The target was the PTS HPr component phosphorylation site from Bacillota, with the sequence: MVKRNIVLGNVANVQEFNRICGHMDFDVDLAQGKYLVDAKSIMGIFSLDMEKPLELCANTNDEALIDEKFKAFIQ

The starting antibody Fv, numbered sequentially along each chain, was: VH: EVQLVQSGAEVKKPGSSVKVSCKASGGTISNYLISWVRQAPGQGLEWMGGIIPIIDTTNYAQKFQGRVTITADESTSTAYMELSSLRSEDTAVYYCARSISSGLLVLASWGQGTLVTVSS VL: NFMLTQPHSVSESPGKTVTISCTRSSGSIERRGAYWYQQRPGSAPTTVIYRNDERPSGVPDRFSGSIDSSSNSASLTISGLKTEDEADYYCQSLDESLDTLVFGGGTKLTVL

Folding the sequences together gives this model.
Amino acid sequence: MVKRNIVLGNVANVQEFNRICGHMDFDVDLAQGKYLVDAKSIMGIFSLDMEKPLELCANTNDEALIDEKFKAFIQ
Amino acid sequence: EVQLVQSGAEVKKPGSSVKVSCKASGGTISNYLISWVRQAPGQGLEWMGGIIPIIDTTNYAQKFQGRVTITADESTSTAYMELSSLRSEDTAVYYCARSISSGLLVLASWGQGTLVTVSS
Amino acid sequence: NFMLTQPHSVSESPGKTVTISCTRSSGSIERRGAYWYQQRPGSAPTTVIYRNDERPSGVPDRFSGSIDSSSNSASLTISGLKTEDEADYYCQSLDESLDTLVFGGGTKLTVL
């Protein structure tokens, strides 16, 4: 499980983030407080407050892949 | 503060199509979820689908997939819902609603509703 | 693919407190969020609660939302009931698998 703190900020960043998640061969979730949504669901991401920090939770051990693919969003 | 004004009531024959407009004033539609919700007489609310105009992302409830088309014109701040192959059970009030930036799934501002009557 | 179950009707006296439940048949309602709408007769709906317990600007603090994780339900609580609170109330939640929104069947609140 790879975890990173991210910020999405706006709808266009959500679209790009969700597109990247759709190409991952493993589950990717977003956590915010009590909320936990499937990052492959764009409506799931929209249920969160995207202007505030989120936690990326990727079901993989490949930290380098996550840091490379999600670099634009990682804090 | 955003106000949504919908097009007027329509009477349609079975098998035809209807296109309802939803114009925003005092705000924009580009970065928000614009939803369409209907309510048959004496019945509850039913989400039909929605659009986020700037990313041109649409989602439709399975019940309406293939019959509904939701579009938007950012230059006029207007969303549209077109429902085809109309039947008598499509008689309902059709609402549009816009979200807010802190909650893109909330239906925060609602239009006044458009009555569509399908009769032969 | 889930259902949101609400009581068909509830009633209570002015000044009292009422709670309206919304039970999700599968998938966590807490994690996906619950949304609440008020519809007075002849009017468009308005939002009273979003994301489980948040109030839009202009909604009085006597409206509150809560979650019971053990029953997978959301509740709308209205304290200090007023006659203008007489309305239909709908809950809403997200279907992640279909990327759609789902409404409950609605609850008619009568203030006697």
């Amino acid at each position: 499980m790879v975890k990173r703190n991210i910020v999405l900020g706006n709808v266009a960043n959500v679209q790009e983030f969700n597109r990247i998640c759709g190409h991952m061969d493993f589950d990717v979730d977003l956590a915010q407080g009590k909320y936990l949504v499937d990052a492959k669901s764009i409506m799931g991401i929209f249920s969160l407050d995207m202007e505030k920090p989120l936690e990326l939770c990727a079901n993989t051990n490949d930290e380098a892949l996550i840091d490379e693919k999600f670099k634009a969003f990682i804090q | 503060e955003v106000q949504l004004v919908q097009s007027g009531a329509e009477v349609k024959k079975p098998g035809s199509s209807v296109k309802v407009s939803c114009k925003a004033s005092g705000g924009t539609i580009s970065n928000y979820l614009i939803s369409w919700v209907r309510q048959a007489p004496g019945q509850g609310l039913e989400w039909m689908g929605g659009i986020i105009p700037i990313i041109d992302t649409t989602n439709y409830a399975q019940k309406f997939q293939g019959r509904v088309t939701i579009t938007a014109d950012e230059s006029t701040s207007t969303a549209y819902m077109e429902l085809s192959s109309l039947r008598s059970e499509d008689t309902a009030v059709y609402y549009c609603a816009r979200s807010i930036s802190s909650g893109l799934l909330v239906l925060a501002s609602w239009g006044q509703g458009t009555l569509v009557t399908v009769s032969s | 693919n889930f259902m949101l179950t609400q009581p068909h009707s509830v009633s209570e006296s002015p000044g009292k407190t009422v709670t309206i439940s919304c039970t999700r048949s599968s998938g966590s309602i807490e994690r996906r969020g619950a949304y609440w709408y008020q519809q007075r007769p002849g009017s468009a709906p308005t939002t009273v609660i979003y994301r489980n317990d948040e109030r839009p600007s202009g909604v009085p603090d006597r409206f509150s939302g809560s979650i019971d994780s053990s029953s997978n339900s959301a509740s709308l609580t209205i304290s200090g009931l007023k006659t203008e609170d007489e309305a239909d109330y709908y809950c809403q939640s997200l279907d992640e698998s279909l990327d759609t929104l789902v409404f409950g069947g609605g609850t008619k609140l009568t203030v006697l």

All structures were modeled, and the effects on binding are computed estimates that have not been tested experimentally.

As a result of substituting E to Y at light-chain position 96, in CDR-L3, predicted affinity decreased. E96 had rested against target V37 and S41 and hydrogen-bonded to the backbone of target D38. The tyrosine kept the V37 contact and reached target G44, but lost the hydrogen bond, for which its bulk apparently did not compensate. The starting design remained the current lead.

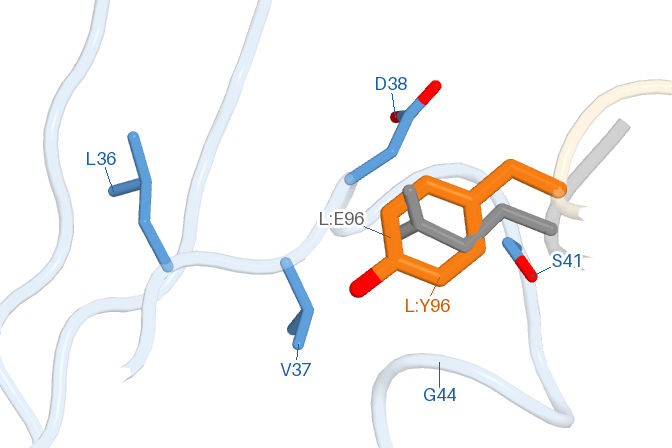
Light-chain E to Y at position 96, with the old side chain in gray, the new one in orange and target L36, V37, D38, S41 and G44 in blue. These views use one predicted model apiece and draw its polar contacts as dashes; the text counts only contacts that most of the models share.

With I to Y at heavy-chain position 55, in CDR-H2, predicted binding weakened. I55 had contacted target V11 and Q15, and its backbone had hydrogen-bonded to Q15. The tyrosine bonded instead to the backbones of both residues and extended to target V14 and I42. These broader contacts did not explain the decline, and the mutant was set aside.

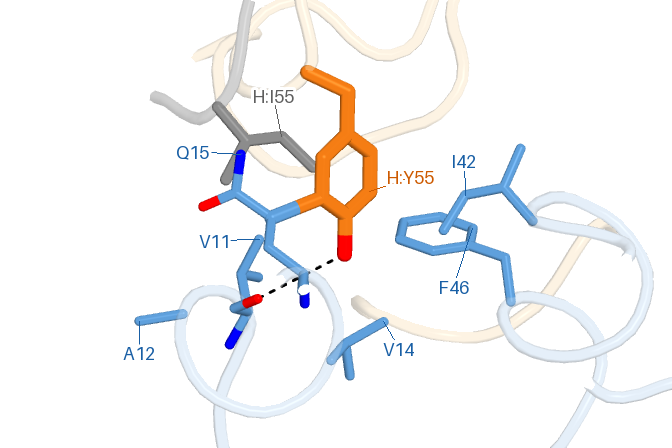
Heavy-chain I to Y at position 55, beside target V11, V14, Q15 and I42.

Combining I to V at heavy-chain position 55 with D to L at light-chain position 99 was expected to weaken binding sharply. The mutant could not be placed reliably on the target, so its contacts were unknown. In the current lead, D99 of CDR-L3 hydrogen-bonded to target S41 and the backbone of target M43. A leucine side chain cannot form such bonds, a plausible cost, although neither substitution was examined alone.

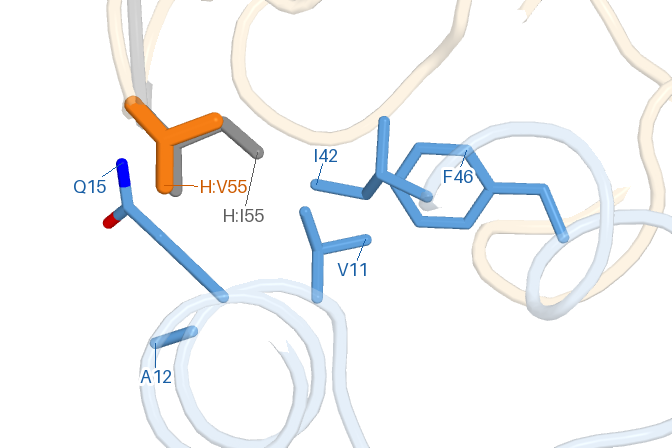
Heavy-chain I to V at position 55, with the mutant superimposed on the earlier pose near target V11, A12 and Q15.

On a first assessment, I to V at heavy-chain position 52, in CDR-H2, seemed to help predicted binding. I52 had lain against target F46, whereas the shorter valine contacted both F46 and V11. Heavy-chain L33 also met target M43, and heavy-chain L104 formed a backbone-to-backbone hydrogen bond with target F46. Removing a single carbon may have let the loops settle more closely on this hydrophobic surface. The mutant became the current lead.

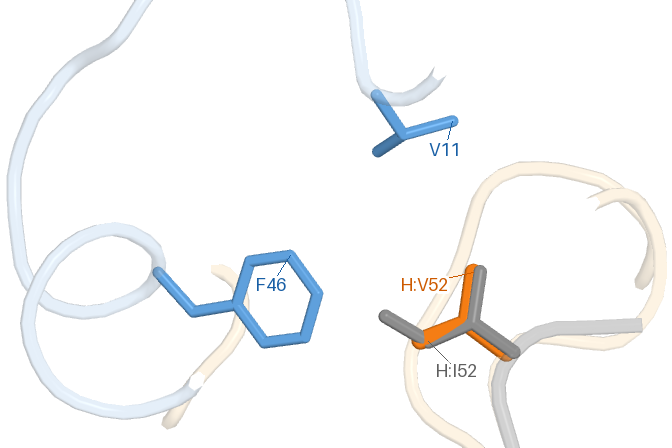
Heavy-chain I to V at position 52, beside target V11 and F46.

Relative to the current lead, the effect of V to A at heavy-chain position 52 was to reduce predicted binding. Alanine retained target F46 but lost V11, and heavy-chain T57 parted from target I42. A lone methyl group was probably too small to fill the space, and valine was kept.

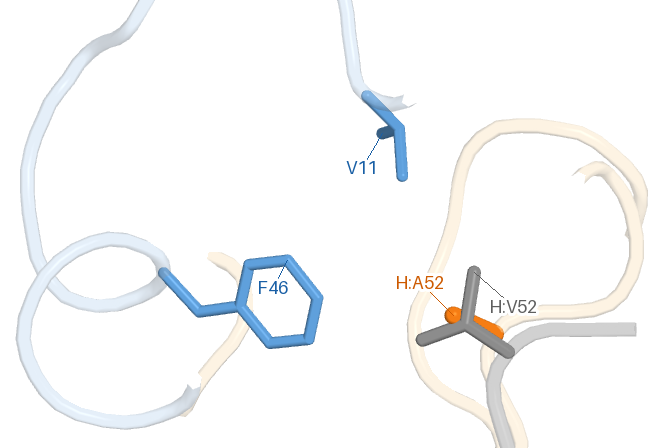
Heavy-chain V to A at position 52, beside target V11 and F46.

After substitution of S to R at heavy-chain position 102, in CDR-H3, predicted affinity held about level. Serine had only grazed target L48 and D49, and arginine did the same. The added positive charge formed no salt bridge with D49, suggesting that mere proximity to an acidic residue offered little. The substitution was not retained.

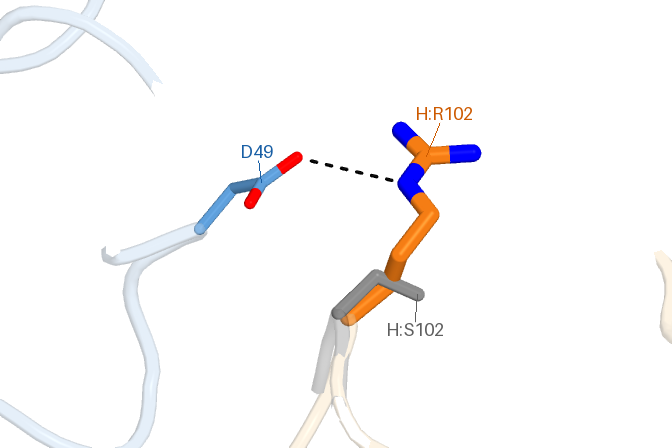
Heavy-chain S to R at position 102, near target D49.

With N to R at heavy-chain position 31 and L to A at heavy-chain position 104, modeled binding weakened greatly. Position 31, in CDR-H1, only brushed target V11 before and after. In CDR-H3, alanine gave up the leucine's packing against target F46 and M50 and its backbone hydrogen bond to F46. Light-chain E96 also came close to the like charge of target D38. Loss of a hydrophobic anchor was a likely contributor, but the two substitutions could not be separated.

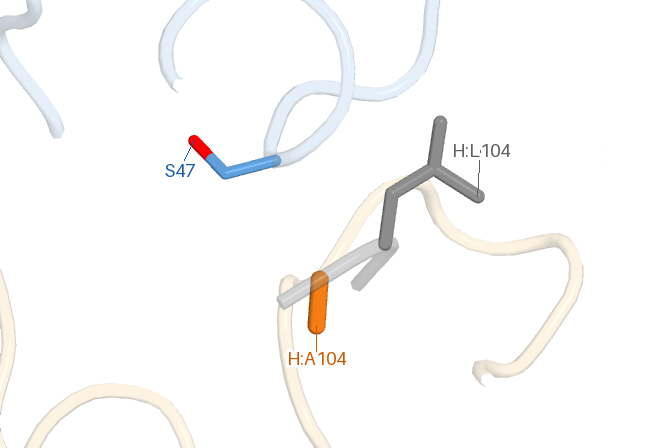
Heavy-chain L to A at position 104, near target S47, with the earlier binder superimposed on the new pose.

Substituting R to K at light-chain position 32, in CDR-L1, was expected to improve binding. Arginine had made only glancing contact with target L36 and S47, while lysine hydrogen-bonded to the backbone of L36, which lies in a strand. Because the charge was unchanged, the gain probably reflected a better fit of the compact amino group to that backbone. This mutant became the current lead, carrying heavy-chain V52 with it.

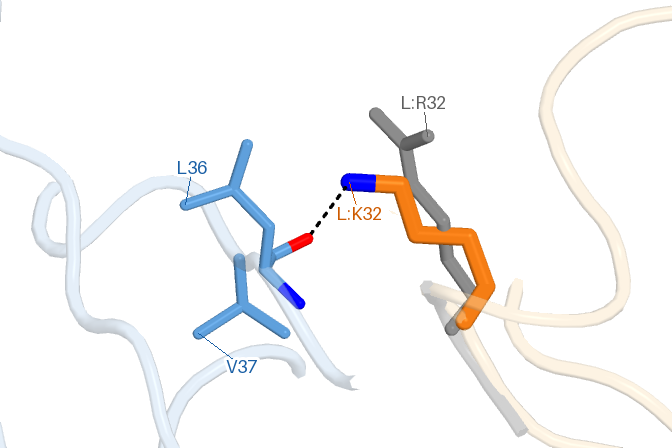
Light-chain R to K at position 32, beside target L36 and V37.

At first pass, S to K at heavy-chain position 101, in CDR-H3, appeared to hurt predicted binding. Serine had scarcely reached target E51, and lysine formed salt bridges with both D49 and E51. However, heavy-chain L104 shifted from target F46 and M50 to L48, and its backbone hydrogen bond with F46 passed to heavy-chain L105. The new charge pairs were apparently worth less than the hydrophobic packing that was lost, and S101 was kept.

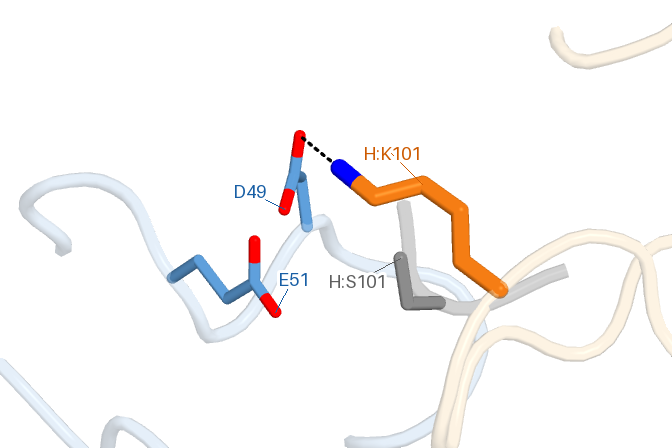
Heavy-chain S to K at position 101, beside target D49 and E51.

What S to F at heavy-chain position 102 and K to H at light-chain position 32 together did to predicted binding was reduce it substantially. Unlike serine, phenylalanine made broad contact with target G9, N10, V11, V14, F46 and M50. Histidine, however, lost the lysine's hydrogen bond to target L36, and heavy-chain V52, I55 and T57 each gave up an interaction. The ring may have displaced CDR-H2, though the loss could not be assigned to either substitution alone.

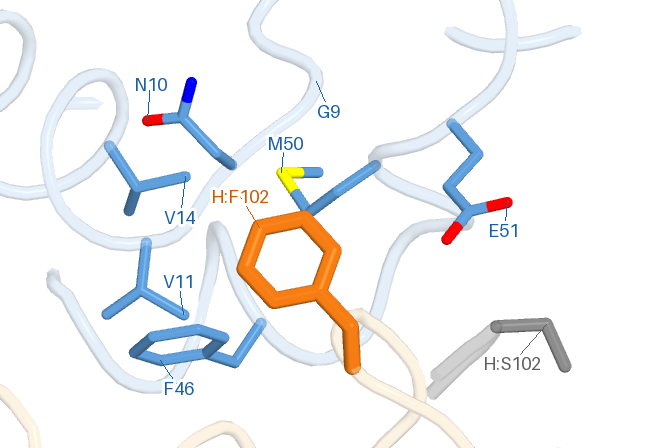
Heavy-chain S to F at position 102, near target V11, V14, F46 and M50, with the earlier binder superimposed on the new pose.

Following substitution of I to V at heavy-chain position 100, computed affinity was essentially unchanged. Neither residue at this CDR-H3 position made lasting contact with the target, consistent with a conservative change outside the contact surface. The current lead kept isoleucine.

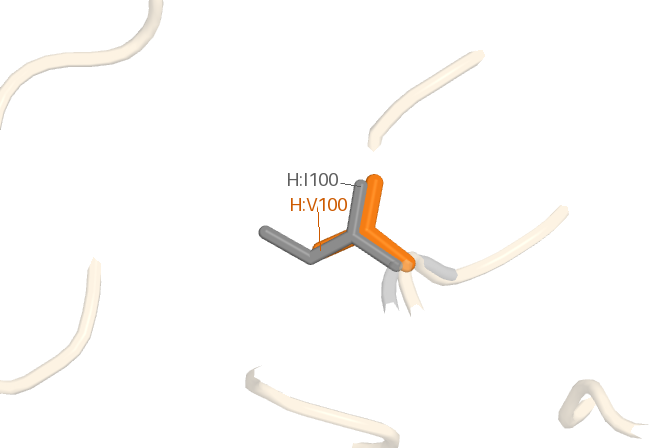
Heavy-chain I to V at position 100, with no target residue close enough to be drawn.

With L to W at heavy-chain position 104, predicted binding weakened. Tryptophan preserved the contacts with target F46 and M50 and added V11, but the backbone hydrogen bond to F46 disappeared, as did the contact between heavy-chain N59 and target M43. The large indole may have prevented the close backbone approach that leucine allowed. The mutant was dropped.

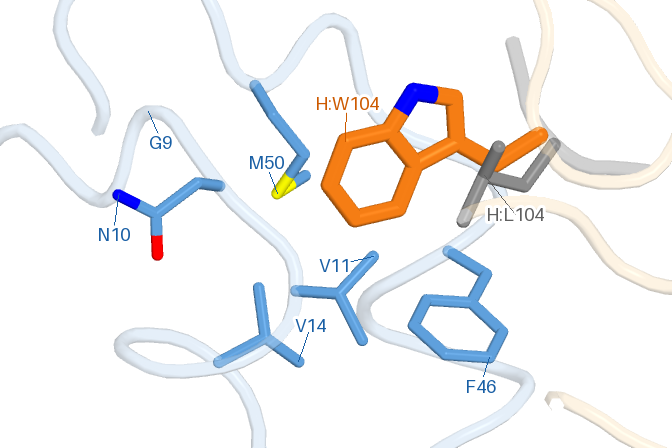
Heavy-chain L to W at position 104, beside target V11, F46 and M50.

The substitution V to T at heavy-chain position 52 was expected to weaken binding. Threonine stayed against target F46 but no longer contacted V11. It resembles valine in shape, with a hydroxyl replacing one methyl group, so the result suggested that this site favored nonpolar character as well as a particular size. Valine was again retained.

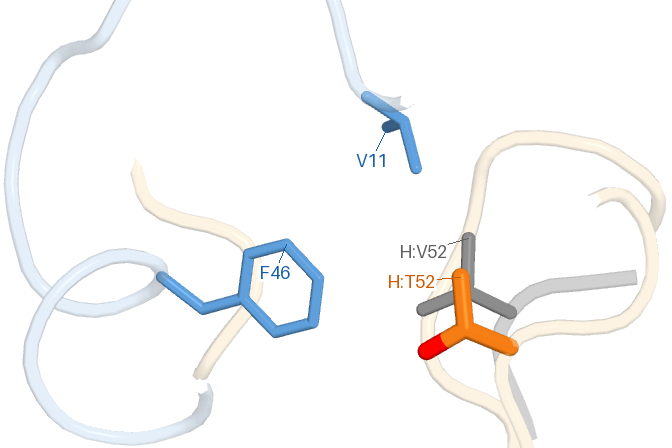
Heavy-chain V to T at position 52, beside target V11 and F46.

On initial evaluation, L to M at heavy-chain position 107 together with L to I at light-chain position 101 seemed to help modeled binding. Position 107, in CDR-H3, had no persistent target contact in either form, and position 101, in CDR-L3, lay against target M43 in both. Nearby, light-chain L94 gained a contact with target G44. Subtle repacking of the loops was possible, but the contacts did not reveal which substitution mattered. Both were carried into the current lead.

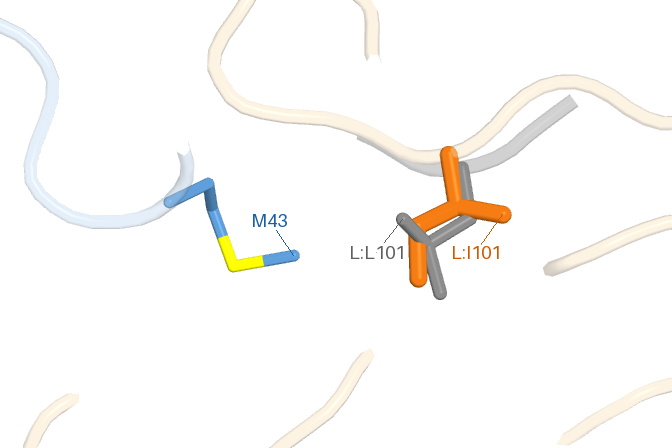
Light-chain L to I at position 101, beside target M43.

Relative to the current lead, V to I at heavy-chain position 52 combined with E to Y at light-chain position 96 greatly reduced predicted binding. Isoleucine lost target V11, and heavy-chain L33 separated from target M43. Tyrosine gained target G44 and a hydrogen bond from its own backbone to target S41, but lost the glutamate's interactions with D38. Each residue had been disfavored individually in an earlier background, so both probably contributed.

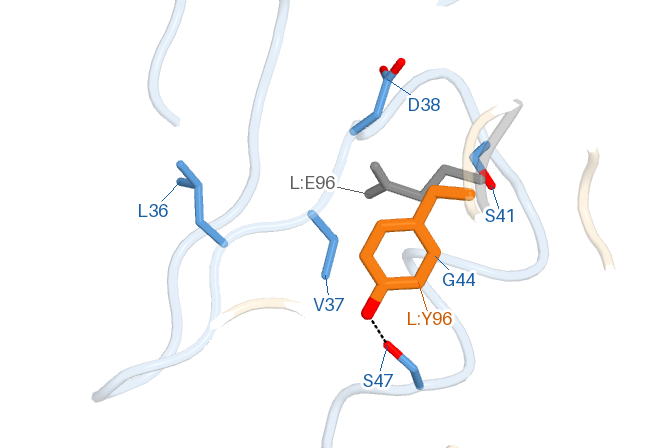
Light-chain E to Y at position 96, beside target V37, D38, S41 and G44.

As a result of V to Y at heavy-chain position 52 and R to K at light-chain position 51, predicted affinity fell steeply. Tyrosine contacted target F46 but not V11, and neighboring heavy-chain I55 and T57 lost interactions with target A12 and Q15, respectively. In CDR-L2, lysine maintained the interactions with target Y35 but lacked the arginine's hydrogen bond to the backbone of target S47. Crowding in CDR-H2, the shorter reach of lysine, or both could have been responsible.

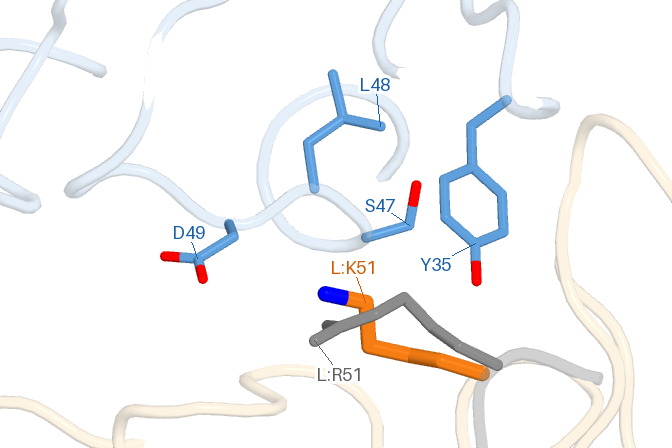
Light-chain R to K at position 51, beside target Y35, S47, L48 and D49.

With N to I at heavy-chain position 59, in CDR-H2, predicted binding held steady. Both side chains rested against target M43, while heavy-chain T57 lost its contact with target I42 in the mutant. Any benefit of a more hydrophobic partner for the methionine may have been offset by that loss, and the substitution was not adopted.

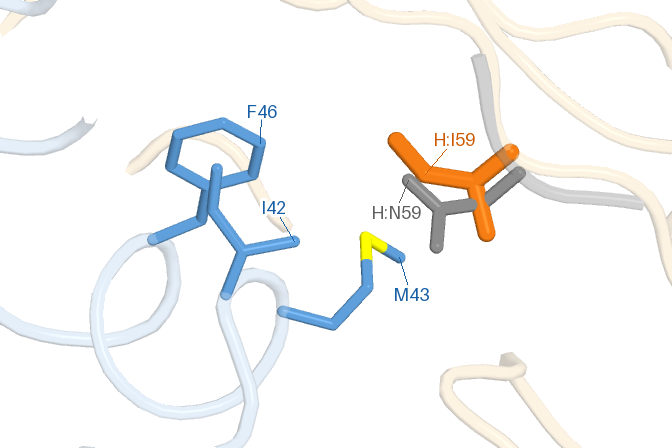
Heavy-chain N to I at position 59, beside target I42, M43 and F46.

The best design overall carried heavy-chain I to V at position 52 and L to M at position 107, with light-chain R to K at position 32 and L to I at position 101. It was predicted to bind far better than the starting design, and its interface was modeled with confidence.

Its sequence was: VH: EVQLVQSGAEVKKPGSSVKVSCKASGGTISNYLISWVRQAPGQGLEWMGGIVPIIDTTNYAQKFQGRVTITADESTSTAYMELSSLRSEDTAVYYCARSISSGLLVMASWGQGTLVTVSS VL: NFMLTQPHSVSESPGKTVTISCTRSSGSIERKGAYWYQQRPGSAPTTVIYRNDERPSGVPDRFSGSIDSSSNSASLTISGLKTEDEADYYCQSLDESLDTIVFGGGTKLTVL

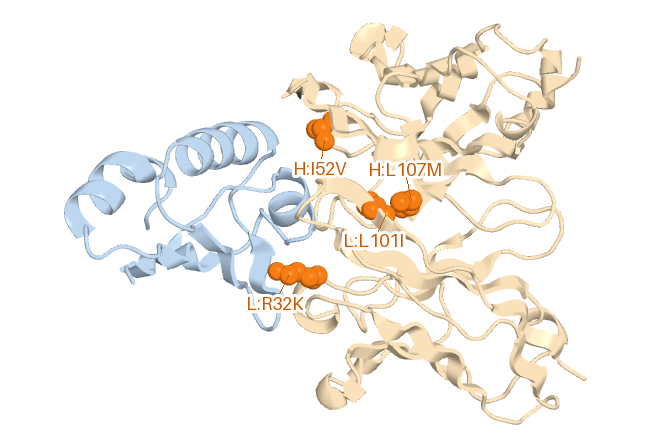
The final complex, with the target in pale blue, the binder in pale orange and the side chains that differ from the start as orange spheres.

Overall, the predictions favored medium-sized aliphatic side chains against the hydrophobic surface formed by target V11, M43, F46 and M50. At heavy-chain position 52, valine spanned V11 and F46 and was preferred over smaller, larger or more polar residues. Heavy-chain I55 and L104 were preferred over the aromatic replacements tried. Target M43 was surrounded by heavy-chain L33, W47, N59 and L105 and light-chain L94 and I101, the last supported only in combination with heavy-chain M107.

Beside that surface, the predictions favored polar light-chain side chains able to hydrogen-bond to the target backbone: K32 to target L36, E96 to D38 and, on less direct evidence, R51 to S47 and D99 to I42 and M43. Heavy-chain positions 59, 100 and 102 each tolerated a substitution without predicted gain. The models disfavored removing the polar anchors, or adding bulk or charge that disturbed heavy-chain L104 or CDR-H2, even when the new side chain made additional contacts of its own.